Client: What is the target, and where does the binder sit on it?

Consultant: It is a plasmid stabilization system family protein from the Brucella/Ochrobactrum group, possibly just one domain of it. The site is a mostly helical surface that mixes hydrophobic and charged side chains.

Client: Here is the target sequence: MTPFIRPAAQADLIEIGDYIAIDNPDRALSFIAEFKALIFSAIAVRPDSFPARPDLGEGLRVARHHRYLVFFTHNAERIEVLRILHGARDLQSILN

And here is the starting design, an 86-residue minibinder: SEMEEGLAILRRFFGKSEAGREAVEARAEKRDEALEALKALRAYVRRTGSVDEDDPEFRRLVFRYAKIAIRNYVARSFGERARRRQ

In silico complex, binder last:
């Protein structure tokens, strides 16, 4: 099942990349490529192996990559990546 | 060519990963902006005669290109189902 990446999650990746690229442009791109692998290999293959976070939203699951959290939902029709956020942020305020 | 000279400069800073190499050679919606960023970088090196990685002007020029490259990479990798299916 091919994940659908919401525009907000794509914007999150751009923001992450821009932050890293200030000092390390090549690492910015390779870091984004690591999210690509996480999403299209690990999450896509075994979405139910990732912890659920019903406290943050019904049906929500999370995958961690370094200090970042990839928030996604999974149902019979598709996997949908909603946001990719730094774990220190106020997640309840952001995910509403 | 000017394009090849600009790309040679960028490969020194984007060359270690496949994503970085793809980003330097990507053909994307912002291609004219990418070309202008490369021209600015080449002009900088011609004007200064060197590449100083700690020079703020140089770092801003590389960052200008990096932002374009990041957006293109995200669009190609994650946008509208990474393959243009239609």

Consultant: Binder helix 4 supplies most of the starting contacts, helped by helices 1 and 2 and the loop between them. Every structure here is a model, and every verdict on binding is a prediction from a computed interface score, not a measurement. Each mutant is compared with the baseline, the best design so far.

Client: What do the binder swaps Gly20Trp and Phe63Tyr do?

Consultant: The calculation favors them, and this mutant becomes the baseline. In helix 2, glycine only brushes target Asp26 and Leu29, whereas tryptophan rests against both and Pro25. In helix 4, Tyr63 keeps the ring's contact with target Ala21 and Ile22 and adds a hydrogen bond to the Asp18 backbone. Either swap could explain the gain.

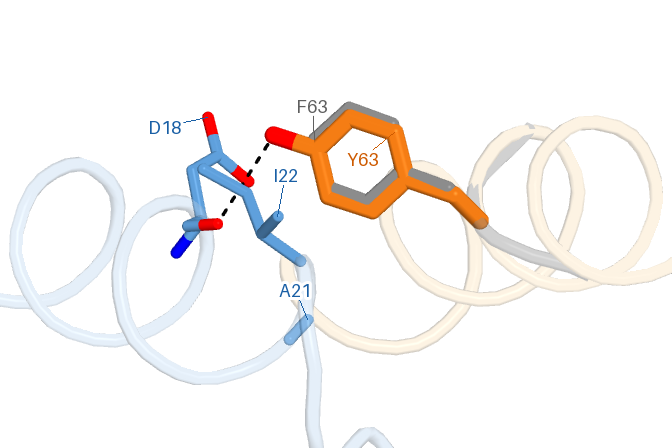
Binder Phe63Tyr beside target Asp18, Ala21 and Ile22, with the old side chain gray, the new one orange and target residues blue. Each close-up shows one of several predicted models, with close polar atoms joined by dashes; the discussion ignores those that don't recur across predictions.

Client: What about Arg59Leu with Gly79Ala?

Consultant: That mutant is far inferior by the score. Leucine in helix 4 cannot keep Arg59's salt bridge to target Asp23, while loop position 79 only grazes target Gln10 either way. Binder Lys67 also leaves target Asp18, and binder Phe78 loses a backbone hydrogen bond to target Gln10. The cost may be spread across these losses.

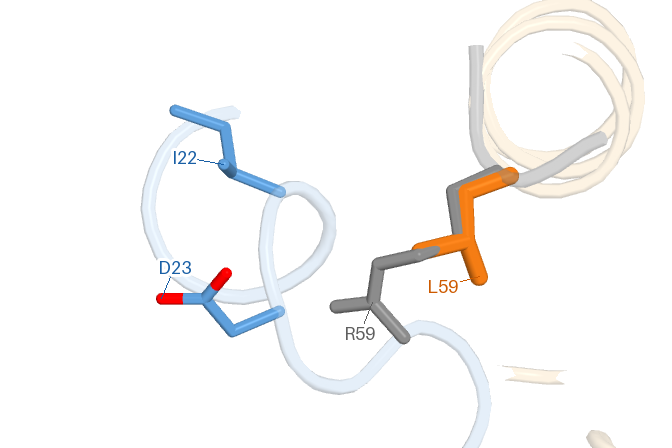
Binder Arg59Leu near target Ile22 and Asp23.

Client: And Tyr63Leu with Ala66Val, both in helix 4?

Consultant: They are predicted to be deleterious. Leu63 retains target Ala21 but gives up Ile22 and the hydrogen bond to Asp18. Val66 gains contact with target Pro25, though binder Trp20 loses it. Leucine probably covers this patch less well than an aromatic ring.

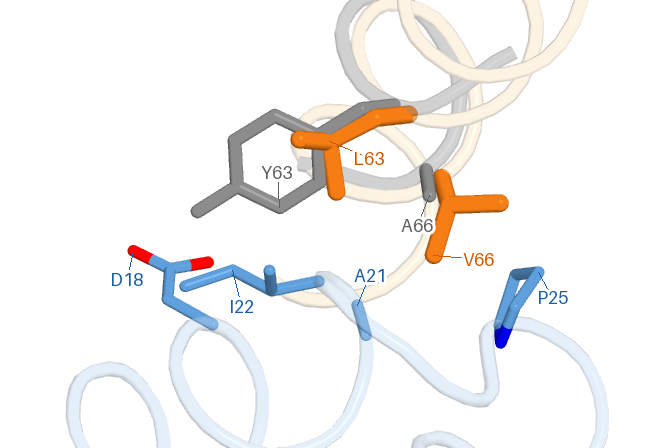
Binder Tyr63Leu and Ala66Val with target Asp18, Ala21, Ile22 and Pro25.

Client: How do Gly15Lys, Arg71Lys, Arg81Trp and Ala82Leu fare together?

Consultant: The calculation strongly disfavors them and finds no reliable placement for the binder. In the baseline, helix 4's Arg71 lies against target Ile14 and pairs with Asp18, loop residue Gly15 skims target Asp26, and positions 81 and 82 in helix 5 make no lasting contact. Lysine keeps arginine's charge with a different reach, but the culprit is unclear.

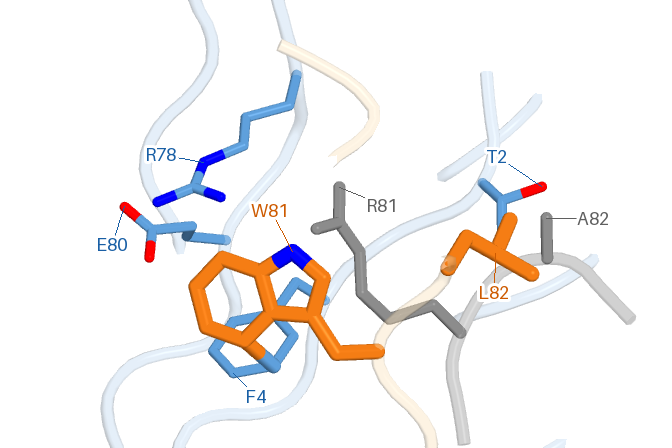
Binder Arg81Trp and Ala82Leu with target Thr2, Phe4, Arg78 and Glu80.

Client: What happens with Arg71Leu and Val74Gly?

Consultant: These are predicted to be highly deleterious, again with no dependable complex. Leucine cannot form the salt bridge to target Asp18. Glycine removes the side chain that nestles among target Gln10, Ile14 and Ile32, and may also loosen helix 4.

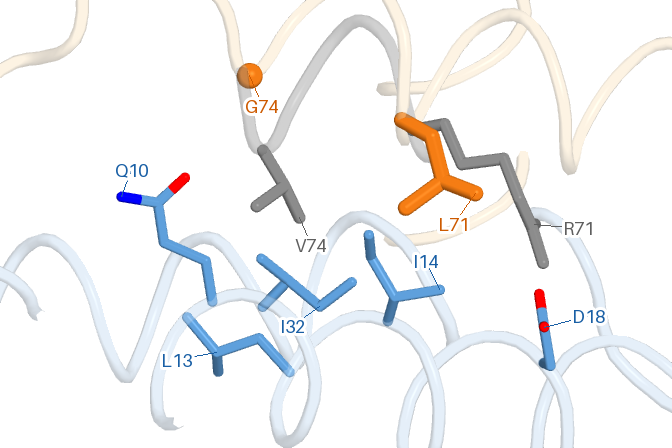
Binder Arg71Leu and Val74Gly, overlaid on the baseline pose, with target Gln10, Ile14, Asp18 and Ile32.

Client: Suppose we take Trp20Tyr and Phe78Asn?

Consultant: By the score, that is much inferior, and the binding mode becomes uncertain. Tyrosine keeps position 20 aromatic. Asparagine, however, replaces a helix 4 ring surrounded by target Ile5, Leu13, Ile32, Ile39 and Phe40. A small polar group in that greasy pocket is the likelier problem.

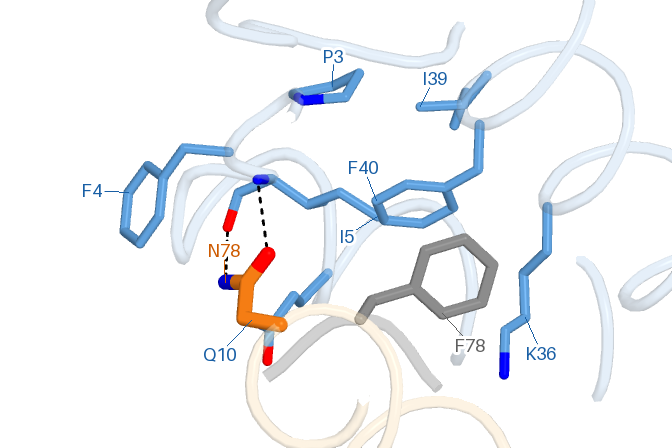
Binder Phe78Asn with target residues including Ile5, Gln10, Lys36, Ile39 and Phe40.

Client: What about Trp20Gly with Phe58Leu?

Consultant: This pair is predicted to be beneficial and becomes the baseline. Restoring glycine leaves only faint contact with target Asp26 and Leu29, and position 58 in helix 4 stays off the interface. Binder Phe13 gains a backbone hydrogen bond with target Asp26, and binder Phe14 meets target Leu29, although binder Arg59 and Arg71 lose their salt bridges. Helix 1 may settle better, and the tryptophan appears dispensable.

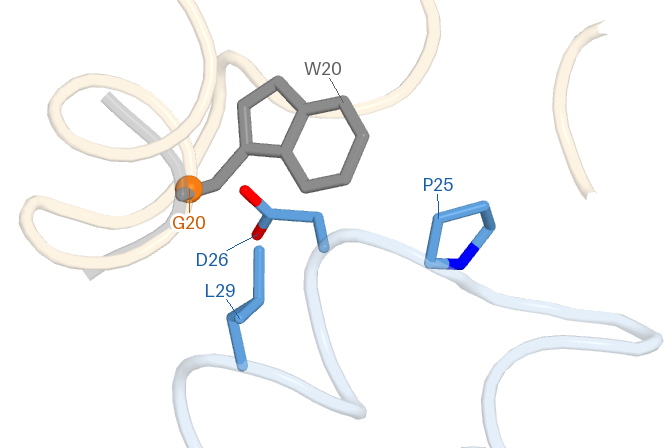
Binder Trp20Gly beside target Pro25, Asp26 and Leu29.

Client: How does Phe14Lys with Arg84Trp compare?

Consultant: It is disfavored by the calculation. Helix 1's Phe14 covers target Pro25 and Leu29, while lysine merely brushes Asp26. Binder residues 13, 16 and 17 also lose backbone hydrogen bonds to target Asp26, even as binder Arg59 regains its salt bridge. Position 84 in helix 5 remains unengaged, so losing the hydrophobic ring probably matters more.

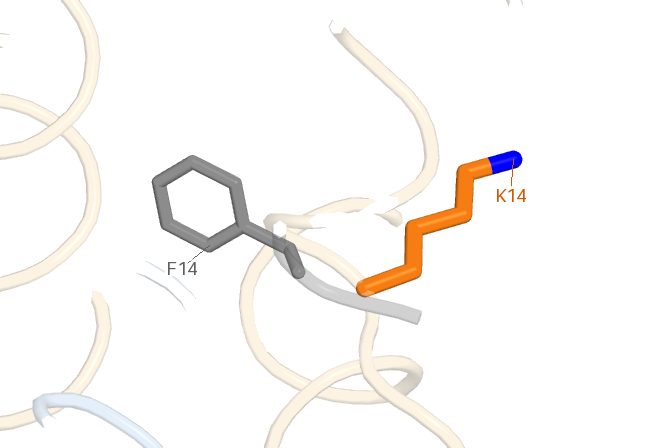
Binder Phe14Lys, with the old binder overlaid on the new pose and no target residue close enough to draw.

Client: And the binder swaps Met3Leu, Ala26Asp, Ser77His and Arg81Glu?

Consultant: Together they are superior by the score, and all carry into the baseline. His77 in helix 4 lies against target Lys36, as serine does. The others, in helices 1, 2 and 5, have no persistent target contact. Elsewhere, binder Arg71 recovers its salt bridge to target Asp18, and binder Arg83 and Gln86 reach target Phe4 and Thr2, while binder Phe78 leaves target Gln10. The benefit may be indirect, and no single swap can be credited.

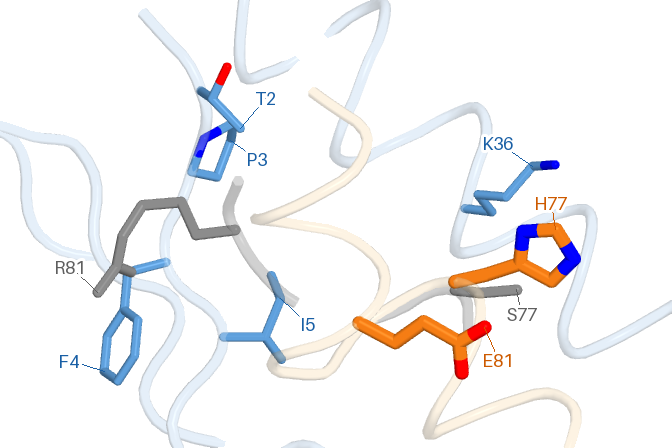
Binder Ser77His and Arg81Glu with target Thr2, Pro3, Phe4, Ile5 and Lys36.

Client: What does Tyr63Pro with Glu80Ser do?

Consultant: The predicted effect is severely deleterious. Proline loses tyrosine's hold on target Asp18 and Ile22 and hardly reaches Ala21. Lacking a backbone NH, it may also distort helix 4. Ser80 in helix 5 makes only glancing contact with target Phe4 and Gln10.

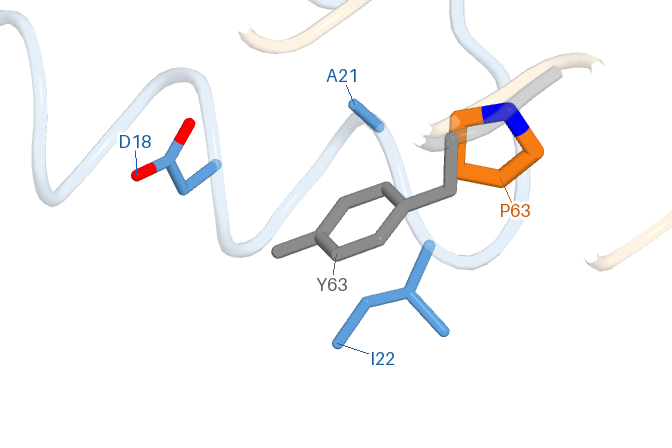
Binder Tyr63Pro beside target Asp18, Ala21 and Ile22.

Client: How about Ala23Pro and Phe78Asp?

Consultant: They are heavily disfavored by the calculation, which yields no trustworthy arrangement. Binder Ala23 normally touches target Leu29, and proline could disrupt helix 2 there. Aspartate would bury a charge in Phe78's hydrophobic pocket. That fits the asparagine mutant, though both carry a second swap.

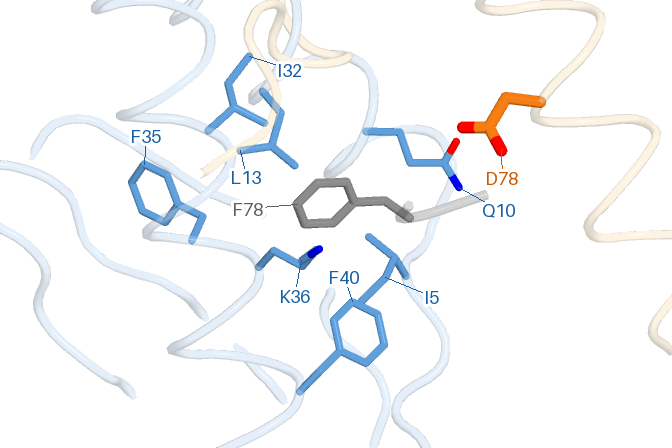
Binder Phe78Asp, overlaid on the baseline pose, with target residues including Ile5, Leu13, Ile32, Phe35 and Phe40.

Client: What comes of Ala19Leu, Tyr63Leu, Lys67Tyr and Val74Asp?

Consultant: A far inferior mutant by the score, without a credible docked position. All alter contact residues: helix 2's Ala19 meets target Leu29, and in helix 4, Tyr63 and Lys67 meet target Asp18. Val74Asp puts a charge beside target Ile14 and Ile32, a plausible cause, but the effects cannot be separated.

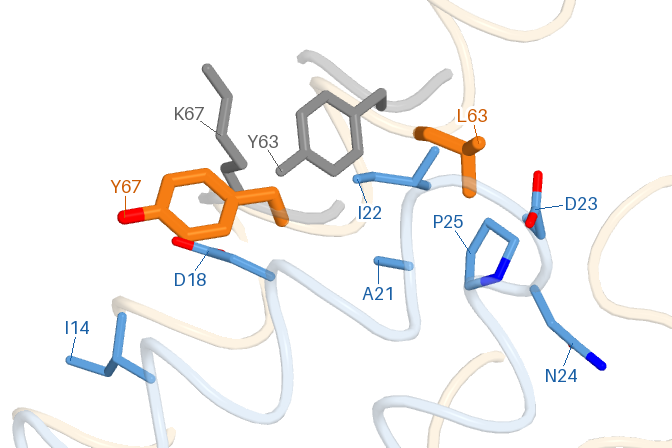
Binder Lys67Tyr and Tyr63Leu, overlaid on the baseline pose, with target residues including Ile14, Asp18, Ala21 and Ile22.

Client: And Ser17Tyr with Val62Trp?

Consultant: That combination is predicted to be very deleterious. Loop residue Ser17 hydrogen-bonds to target Asp26, and tyrosine abandons those bonds. Trp62 in helix 4 gains contact with target Pro25 and Asp26, but binder Phe13 loses its backbone bond and binder Phe14 leaves target Pro25 and Leu29. The added bulk seems to displace helix 1.

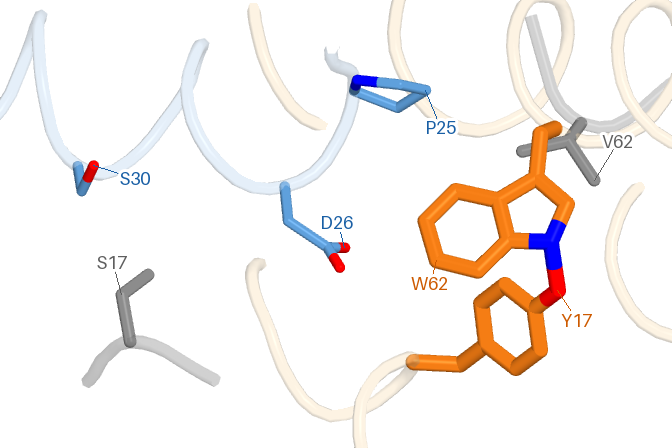
Binder Val62Trp and Ser17Tyr with target Pro25, Asp26 and Ser30.

Client: What about Phe13Met and Tyr63Arg?

Consultant: The calculation disfavors them by a wide margin. Met13 in helix 1 loses the backbone hydrogen bond with target Asp26, suggesting a shift in the chain. Arg63 keeps only target Ile22 and, despite its charge, forms no salt bridge to Asp18. Binder Arg71 loses its own bridge there too.

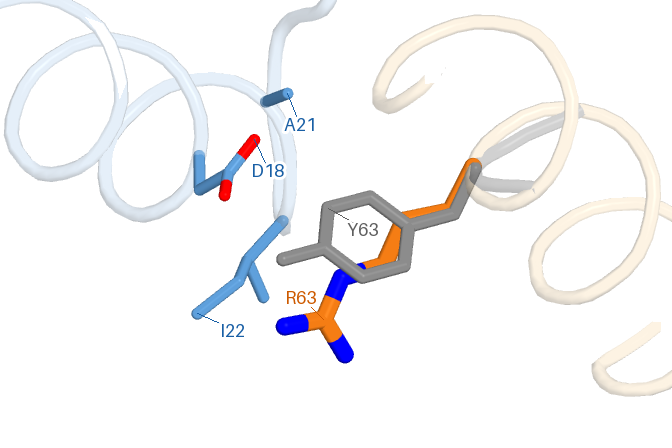
Binder Tyr63Arg beside target Asp18, Ala21 and Ile22.

Client: How do Gly15Asn, Tyr63Arg, Ala66Trp and Tyr73Leu turn out?

Consultant: They are greatly inferior by the score. Asn15, like glycine, just skims target Asp26, and Arg63 scarcely meets target Asp18 and Ile22. Further along helix 4, Leu73 keeps target Leu29 and Ile32 but loses Ala33. Trp66 adds a hydrogen bond to the target Pro25 backbone and contact with Leu29, yet binder Phe13's backbone bond and Arg71's salt bridge disappear. The new contacts apparently do not compensate.

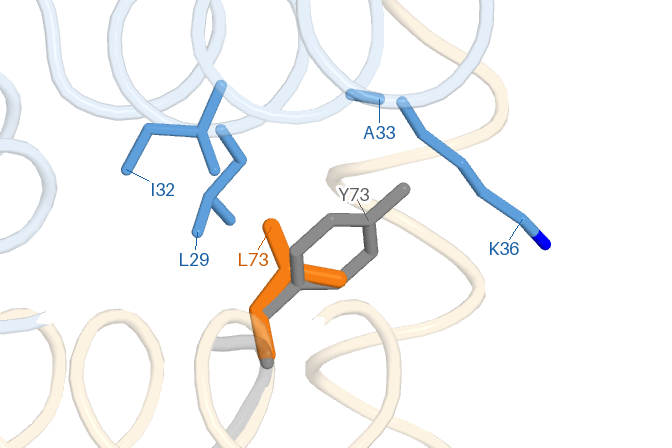
Binder Tyr73Leu with target Leu29, Ile32, Ala33 and Lys36.

Client: What of Ala69Phe and Ile70Leu, in helix 4?

Consultant: The prediction is that they are deleterious. Phe69 reaches target Leu29 more fully than alanine, but binder Ala23 loses that contact. Leu70 keeps target Gly17 while trading Ile14 and Ile32 for Ala28 and Leu29. Shape may matter here as much as hydrophobicity.

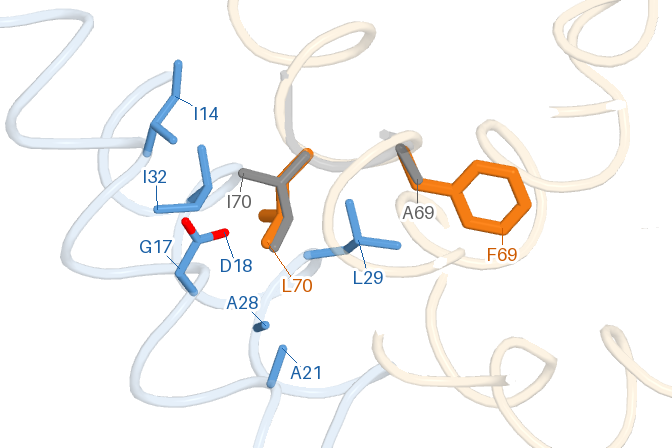
Binder Ile70Leu and Ala69Phe with target residues including Ile14, Gly17, Ala28, Leu29 and Ile32.

Client: And Tyr63Phe with Tyr65Arg?

Consultant: The calculation disfavors this mutant. Phe63 still covers target Ala21 and Ile22 but loses the hydrogen bond to Asp18, and binder Arg71's salt bridge goes too. Position 65 in helix 4 stays clear of the target. This suggests the hydroxyl at 63 is useful, although Arg65 could act indirectly.

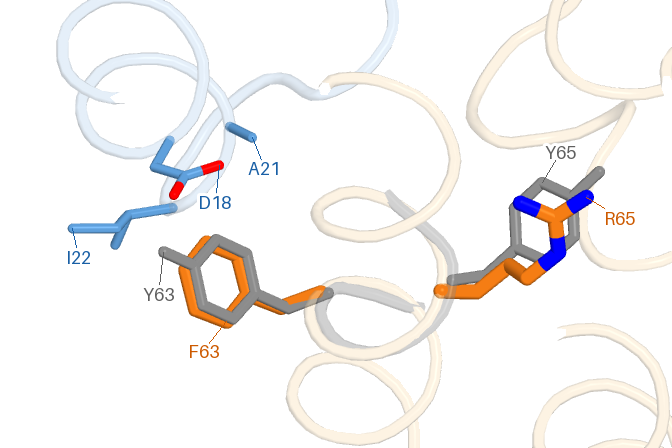
Binder Tyr63Phe and Tyr65Arg with target Asp18, Ala21 and Ile22.

Client: Which design is best overall?

Consultant: The one carrying Met3Leu, Ala26Asp, Phe58Leu, Phe63Tyr, Ser77His and Arg81Glu. It is far superior to the start by the score, and its interface is confidently predicted.

Its sequence is: SELEEGLAILRRFFGKSEAGREAVEDRAEKRDEALEALKALRAYVRRTGSVDEDDPELRRLVYRYAKIAIRNYVARHFGEEARRRQ

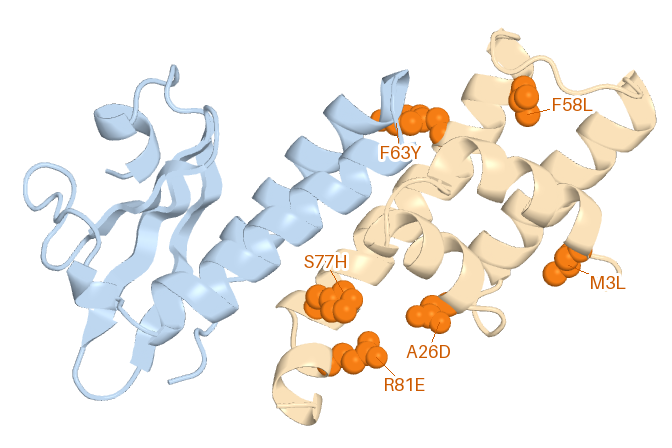
The final complex, with the target pale blue, the binder pale orange and side chains that differ from the start as orange spheres.

Client: So what does this target want from a binder?

Consultant: The predictions favor a well-fitted hydrophobic face on binder helix 4: Phe78 in the pocket around target Ile5, Leu13 and Phe40, Ile70 and Val74 against target Ile14 and Ile32, and Tyr73 over target Leu29 and Ala33. Beside target Asp18, they favor an aromatic hydrogen-bond donor at binder position 63 and arginine at 71. At the other edge, they favor binder Phe14 over target Pro25 and Leu29, with a small serine at 17 and the nearby backbone bonding to target Asp26.

Since the swaps come in groups, each preference is an inference. The predictions argue against polar or charged replacements at binder positions 14, 74 and 78, proline within the contacting helices, and extra bulk that crowds target Pro25, Asp26 and Leu29.